Varying a minibinder against a P-II nitrogen regulatory protein

Let us begin with a phenylalanine. It sits on a strand of our target, a P-II family nitrogen regulatory protein from Sedimentibacter, where a helix and a strand of a 70-residue minibinder meet it. Every structure and binding effect here is a model's prediction, and none is an experimental finding.

Here is the target: MNNISLPKNIKLFITIVNRGNGEKITEMLRENEIMFNIIALGKGTAKSEILNYLGLGQTDKDIILSVVSEEKVPIIINNLREQFNLKEPGNGIAFSIPISSVDSAVALELISSIINNDKE

And here is the starting binder, our first working design: SPEALDATAAEVVSVLEKAYAAGIPEVSFLGDDDPEIERRIAEAGRRLFRENGRPLILTVNGKRFVLKKQ

The predicted pose of the binder on its target:
């Protein structure tokens, strides 16, 4: 890295939605050239070896973790709000954090805590 | 519905609490436009700062709350 000028901030974008919407959201993300996504699909088995490794293969919610450049965040937000109705209560939540504020251990702890809170 | 609002608010507050406990200094929540959700998130952020003293930058649908010592 060596203080190389990166033109944009990178965000860790976390989307938590009701079961059944995660794959469609992932398609929307890929259509917007967001290619690094970790996906935990509820009631279905995880379709990614990475999600299984992280312990996200069994949940009632669909959880998408994405690495997103700051310039794409508004597009993703608009699509989540309008196409997936996240502007209405009960359809899900999304949040972002600066990726520079999170190392891998912190990210995994946060994800695990969210998953555990959704358990019975 | 009132039940969906309560469940969403509890979920968002729980996420904020977990992120804060993990040492994350900035969280931006996106989605629900309901003013009650915003109020509950902001209240949780103020409580976390009051109880712990660590600064927190909290954004809810573009509205920014900077929680730090003045």
């Amino acid at each position: 890295m060596n203080n190389i000028s990166l033109p944009k901030n990178i965000k860790l974008f976390i989307t938590i939605v009701n079961r059944g919407n995660g794959e469609k959201i992932t398609e929307m993300l890929r259509e917007n050239e967001i290619m690094f996504n970790i996906i935990a699909l509820g009631k279905g088995t995880a379709k990614s070896e990475i999600l299984n490794y992280l312990g996200l293969g069994q949940t009632d919610k669909d959880i998408i973790l994405s690495v997103v450049s700051e310039e794409k965040v508004p597009i993703i937000i608009n699509n989540l709000r309008e196409q997936f109705n996240l502007k209405e209560p009960g359809n899900g939540i999304a949040f972002s954090i600066p990726i520079s504020s999170v190392d891998s251990a912190v990210a995994l702890e946060l994800i695990s805590s969210i998953i555990n809170n959704d358990k019975e | 519905s009132p039940e969906a609002l309560d469940a969403t608010a509890a979920e968002v507050v729980s996420v904020l609490e977990k992120a804060y406990a993990a040492g994350i200094p900035e969280v931006s929540f996106l989605g629900d436009d309901d003013p009650e959700i915003e109020r509950r998130i902001a209240e949780a952020g103020r409580r976390l700062f009051r109880e712990n003293g660590r600064p927190l930058i909290l954004t809810v649908n573009g509205k920014r709350f900077v929680l730090k010592k003045q």

That phenylalanine is target F95, and our first candidate, V27L, lengthens a valine on the binder's strand that rests against it and I97. Under this variant, interaction with the target is predicted to be essentially unaffected. The leucine only grazes target S96 and I97, so its extra carbon seems to buy nothing. We keep valine.

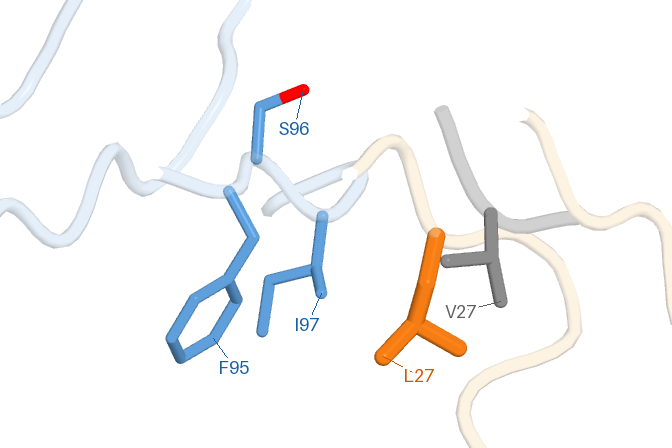
V27L, with the old side chain gray, the new one orange, and target F95, S96 and I97 blue. Each close-up shows one of several predicted models, with close polar atoms joined by dashes; the description keeps to bonds found in a majority of the models.

On its first helix, the binder is changed by K18L, replacing a lysine that brushes target L110, S113 and N117. What follows for predicted binding is impairment. The model cannot place this variant reliably; perhaps the position prefers a flexible, charged side chain.

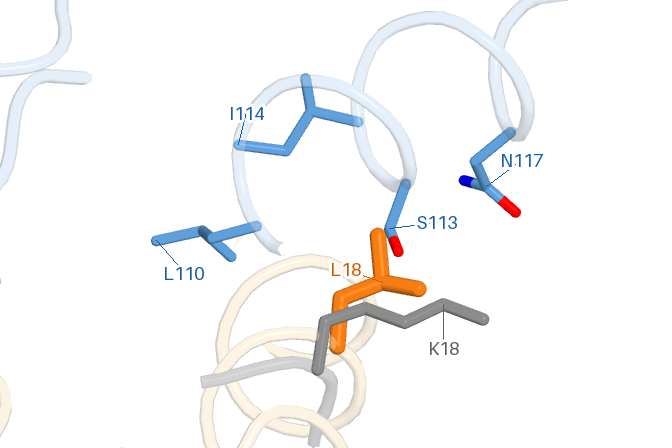
K18L beside target L110, S113, I114 and N117.

A4L enlarges an alanine early in that helix, which leans on target P89. In predicted binding, the advantage goes to the working design. No dependable arrangement emerges, so the contacts offer no explanation.

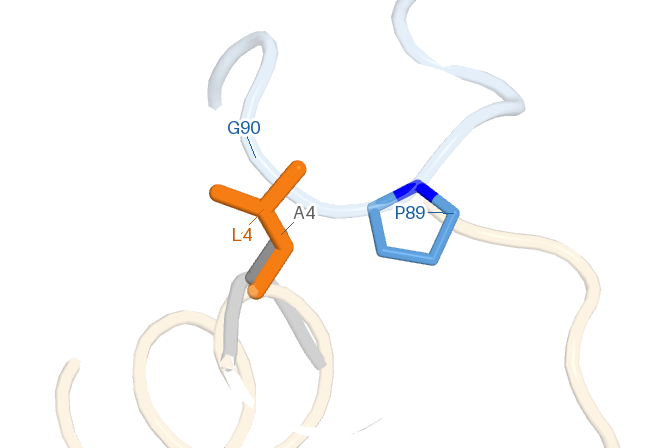
A4L, laid onto the working design's pose, near target P89 and G90.

V15A trims a helix valine that lies against target F95. According to the structural model, it decreases binding. The variant's placement is uncertain, but losing two methyl groups plausibly removes hydrophobic cover from the aromatic ring.

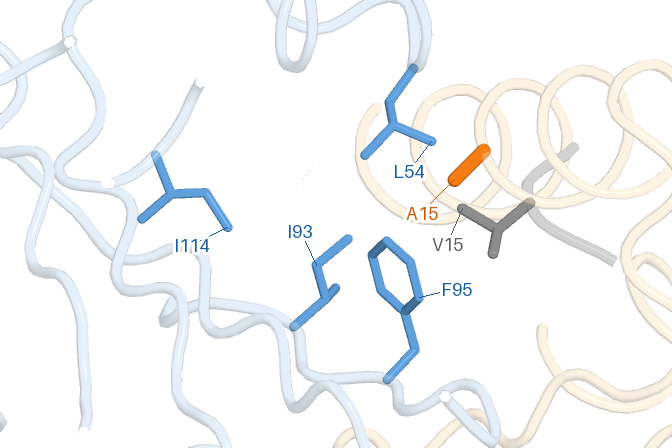
V15A among target L54, I93, F95 and I114.

Back on the strand, E26L takes the charge from a position that touches target P98. The computed verdict is detrimental. With no trustworthy pose, we can only suspect that glutamate supplies something beyond contact with the proline.

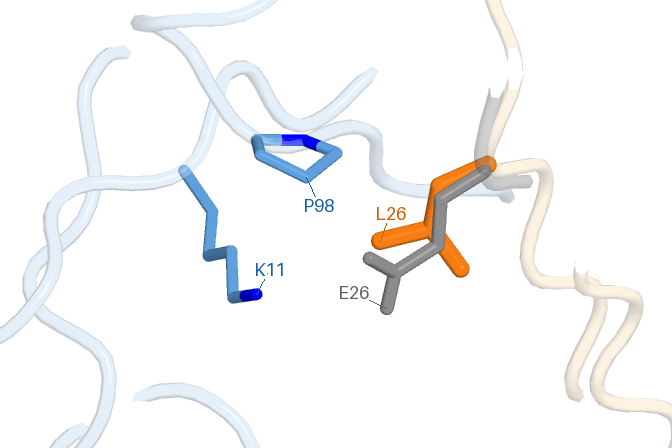
E26L, laid onto the working design's pose, near target K11 and P98.

Next door, binder P25 sits in a loop against target S101. Once P25Y is introduced, the design is expected to bind more weakly. Its docking is unresolved. Proline restricts the backbone, so it may help shape the approach to the strand.

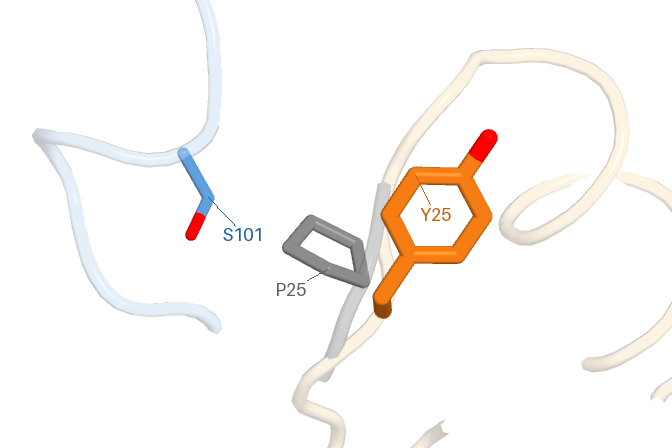
P25Y beside target S101.

E26V swaps the glutamate on target P98 for a branched residue that generally suits strands. Under this variant, interaction is predicted to be disfavoured. The model settles on no clear pose, and strand preference apparently cannot replace what glutamate provides.

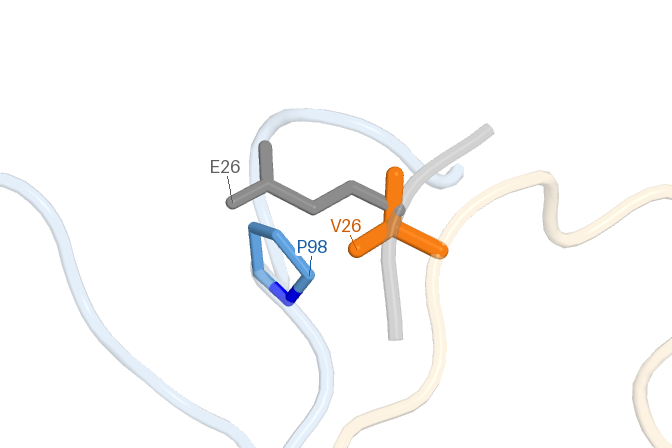
E26V beside target P98.

The binder is next changed by E26M/S28N, altering both the contact with target P98 and a serine whose backbone pairs with target S96. What follows in the model is impaired binding. There is no reliable geometry to inspect, and we cannot divide the blame between the mutations.

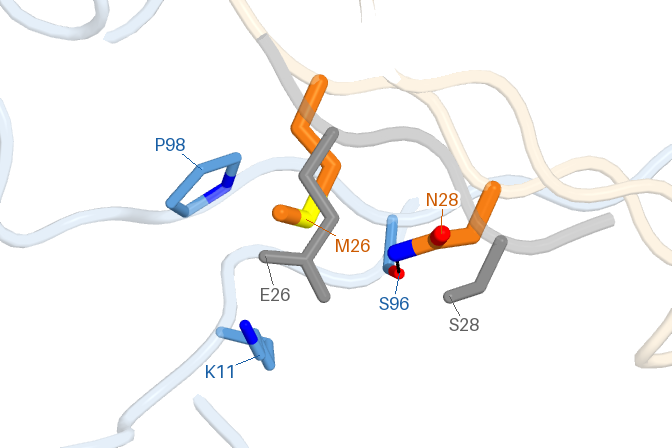
E26M/S28N with target K11, S96 and P98.

E11Q neutralises a helix glutamate resting on target I93. Against the working design, predicted binding is a tie. Glutamine makes the same contact, suggesting that the charge is dispensable, and the working design stays as it is.

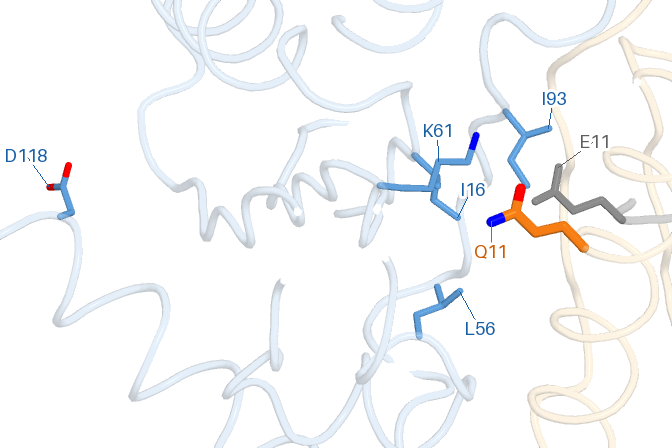
E11Q near target I16, K61 and I93.

A4S adds a hydroxyl to the alanine beside target P89. According to the model, it leaves binding about the same. Serine still meets the proline, so a small polar group seems acceptable, though we retain alanine.

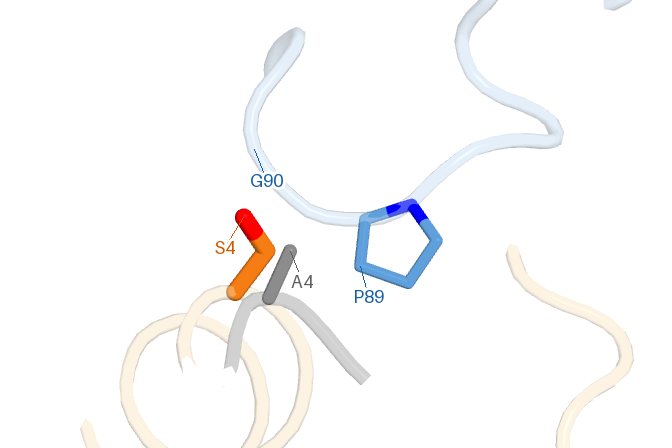
A4S with target P89 and G90.

D33F replaces a loop aspartate that forms a salt bridge with target R81 and a backbone hydrogen bond with K87. The computed verdict is inconsequential. Phenylalanine merely skims target I93, while binder D32 takes over the salt bridge, giving up target L86 and P89, and binder L30 gains contact with F95. These exchanges may cancel out, and we do not adopt the mutation.

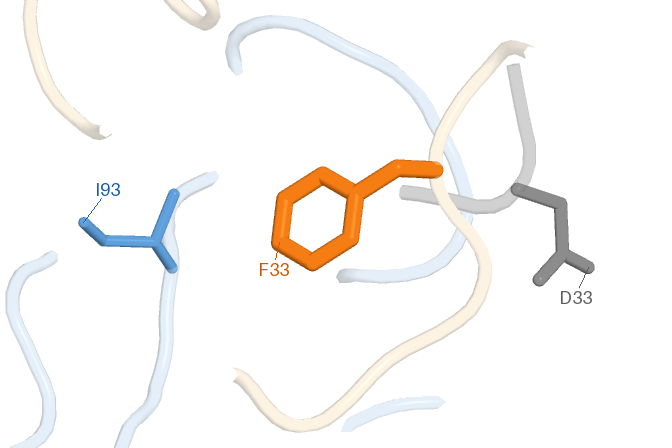
D33F near target I93, with the old binder laid onto the new pose.

E11R reverses the charge of the glutamate on target I93. Once it is introduced, predicted binding is neither tighter nor weaker. Arginine finds no lasting partner, but other contacts shift, perhaps in compensation: binder E26 forms a salt bridge with target K11, I24 reaches target S101, and L30 trades target F13 for L80. We stay with the starting sequence.

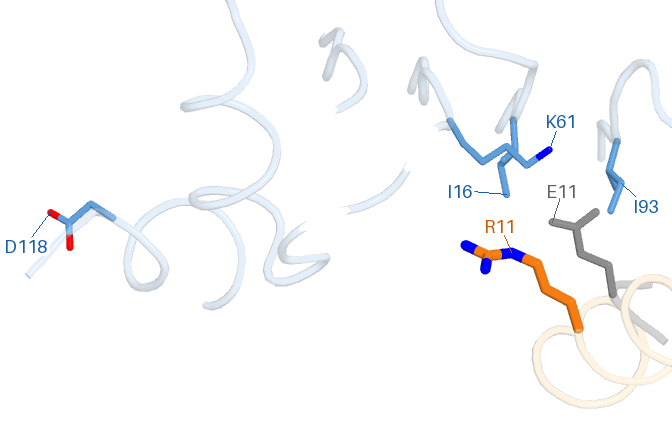
E11R among target I16, K61, I93 and D118.

V12A shortens the neighbouring helix residue, which also presses on target I93. Under this variant, interaction is predicted to be favoured. Alanine hardly reaches the isoleucine, so added contact is not the explanation; less bulk may let the helix settle more comfortably. V12A enters the working design.

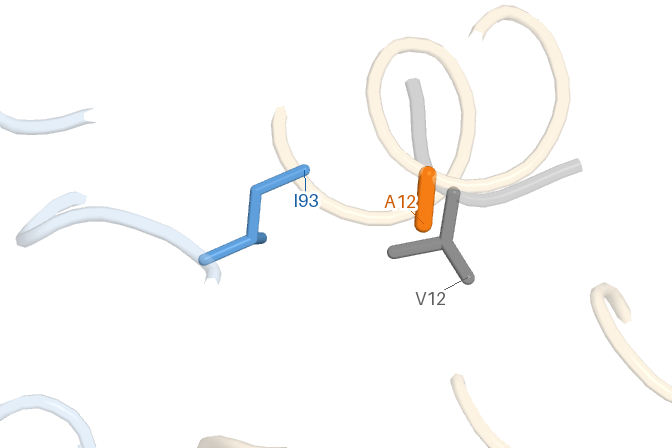
V12A beside target I93.

On that background, the binder is changed by E26I, again at the glutamate touching target P98. What follows for predicted binding is severe impairment, with no credible pose. Every hydrophobic replacement so far has fared poorly here, possibly because none can pair with nearby target K11.

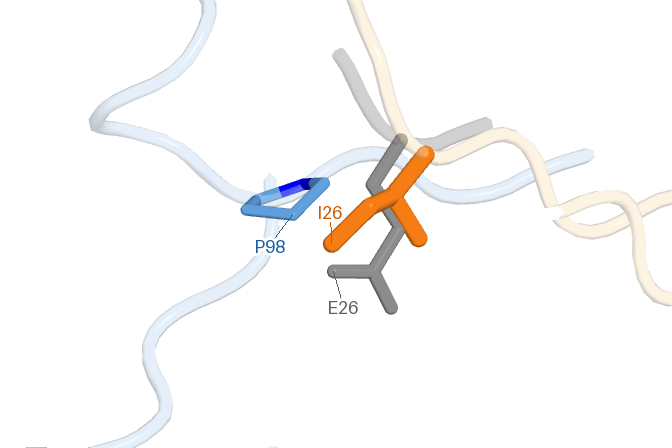
E26I beside target P98.

L30A cuts back a strand leucine that contacts target F13, I77 and A94 and shares a backbone hydrogen bond with A94. In predicted binding, a large advantage goes to the variant. Alanine keeps the hydrogen bond and the I77 contact. Leucine's shape may have fitted awkwardly, although the contacts alone do not show why. We carry L30A forward.

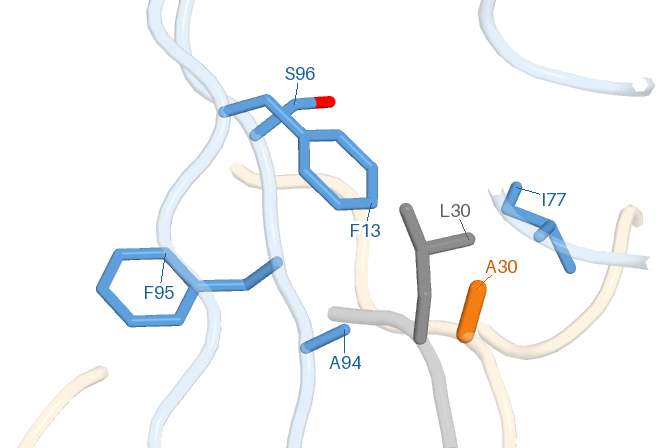
L30A with target F13, I77, A94, F95 and S96.

A30F/D32A puts a ring on that alanine beside target I77 and removes the charge from a loop aspartate on target P89. According to the model, the pair increases binding. Binder F30 keeps the backbone bond and reaches target F13, V73, I77, A94 and F95. Binder A32 lies against target E88 and P89 and bonds to the backbone of L86. A flat ring may suit this hydrophobic pocket, and alanine may help the loops meet, but either could account for the gain. Both join the working design.

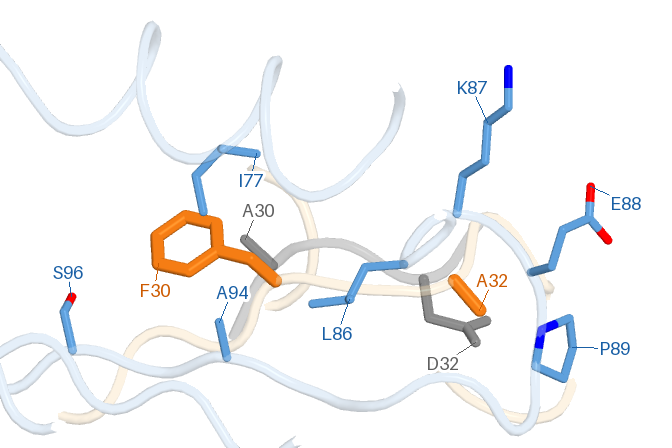
A30F/D32A with target I77, L86, E88, P89 and A94.

A22V/D34V changes a helix alanine that touches target Y53 and hydrogen-bonds to it through the backbone, plus a loop aspartate on target P89. The computed verdict is no real change. V22 meets target V106 and E109 instead, V34 stays on P89, and binder K18 loses target G55. This looks like an even trade, and we keep neither mutation.

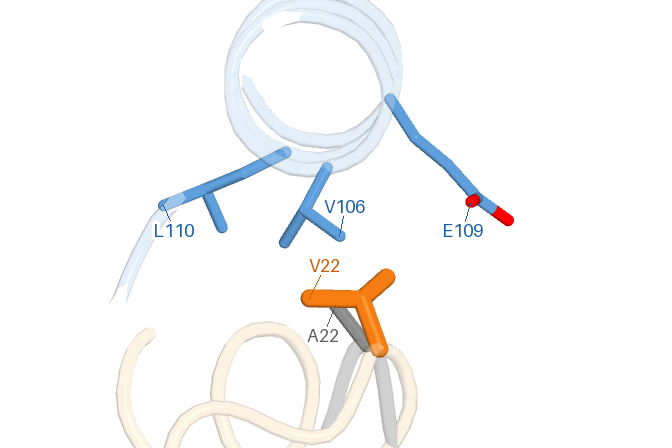
A22V near target V106, E109 and L110, with the old binder laid onto the new pose.

A4Y brings a large ring to the position facing target P89. Once it is introduced, the design is expected to bind about as well as before. Tyrosine lies on target G90, while binder K18 loses target L54 and G55, and A22 loses its bond to target Y53. Bulk alone therefore seems not to explain the earlier leucine result. Alanine stays.

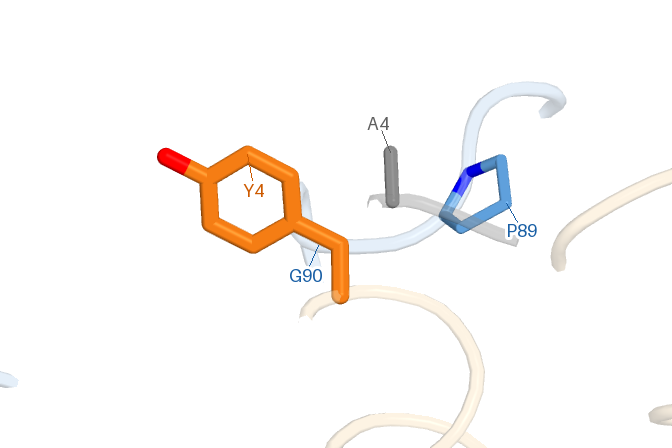
A4Y beside target P89 and G90.

K18L/F30L replaces the lysine, now against target L54 and G55, and the phenylalanine in the pocket around target I77. Under this variant, interaction is predicted to be strongly disfavoured. L30 keeps its backbone bond but loses target V73 and F95. L18 moves to target S113 and I114; binder S14 and V15 gain target N117 and I114 respectively, and A22 leaves Y53. The helix appears to sit differently. Each leucine has fared poorly before, so both may contribute, and neither is kept.

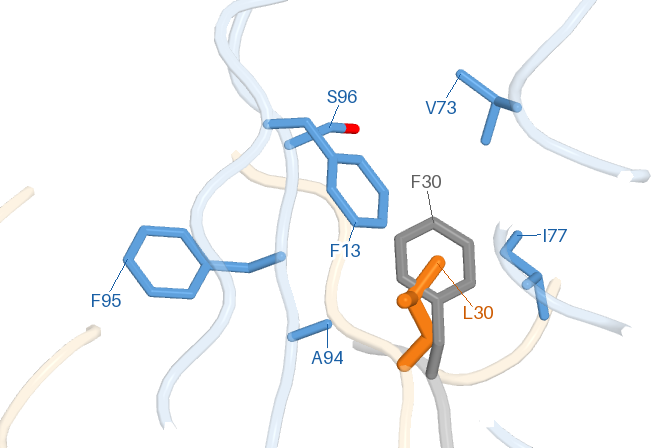
F30L among target F13, V73, I77, A94 and F95.

The best design overall carries V12A/L30F/D32A. It is predicted to bind far better than the start, and the model is confident of its interface.

Here is its sequence: SPEALDATAAEAVSVLEKAYAAGIPEVSFFGADDPEIERRIAEAGRRLFRENGRPLILTVNGKRFVLKKQ

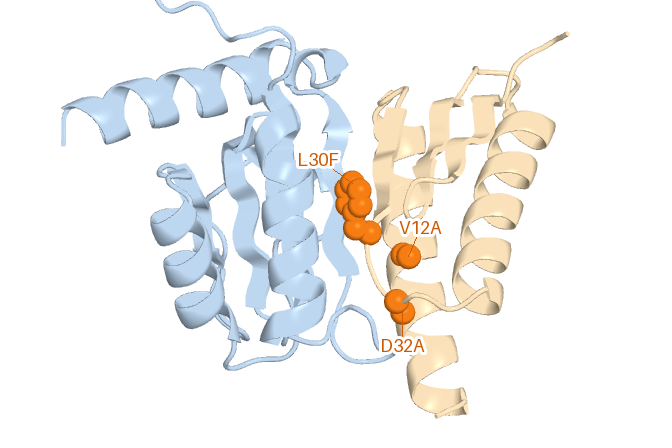
The whole final complex, with the target pale blue, the binder pale orange, and the side chains changed by V12A/L30F/D32A as orange spheres.

So what does this target want? The predictions favour a binder strand whose backbone pairs with target S96 and A94 through positions 28 and 30, with hydrophobic V15, V27 and F29 gathered around target F95. At binder position 30 they prefer alanine to leucine, and do best with phenylalanine accompanied by alanine at 32, next to the target loop from L86 to P89.

Elsewhere on the binder, they favour a small residue at 12, lysine at 18, proline at 25 and glutamate at 26. Position 11 tolerates different charges, and position 4 accepts alanine, serine or tyrosine. They argue against hydrophobic replacements at 26, tyrosine at 25, shrinking V15, and leucine at 4, 18 or 30.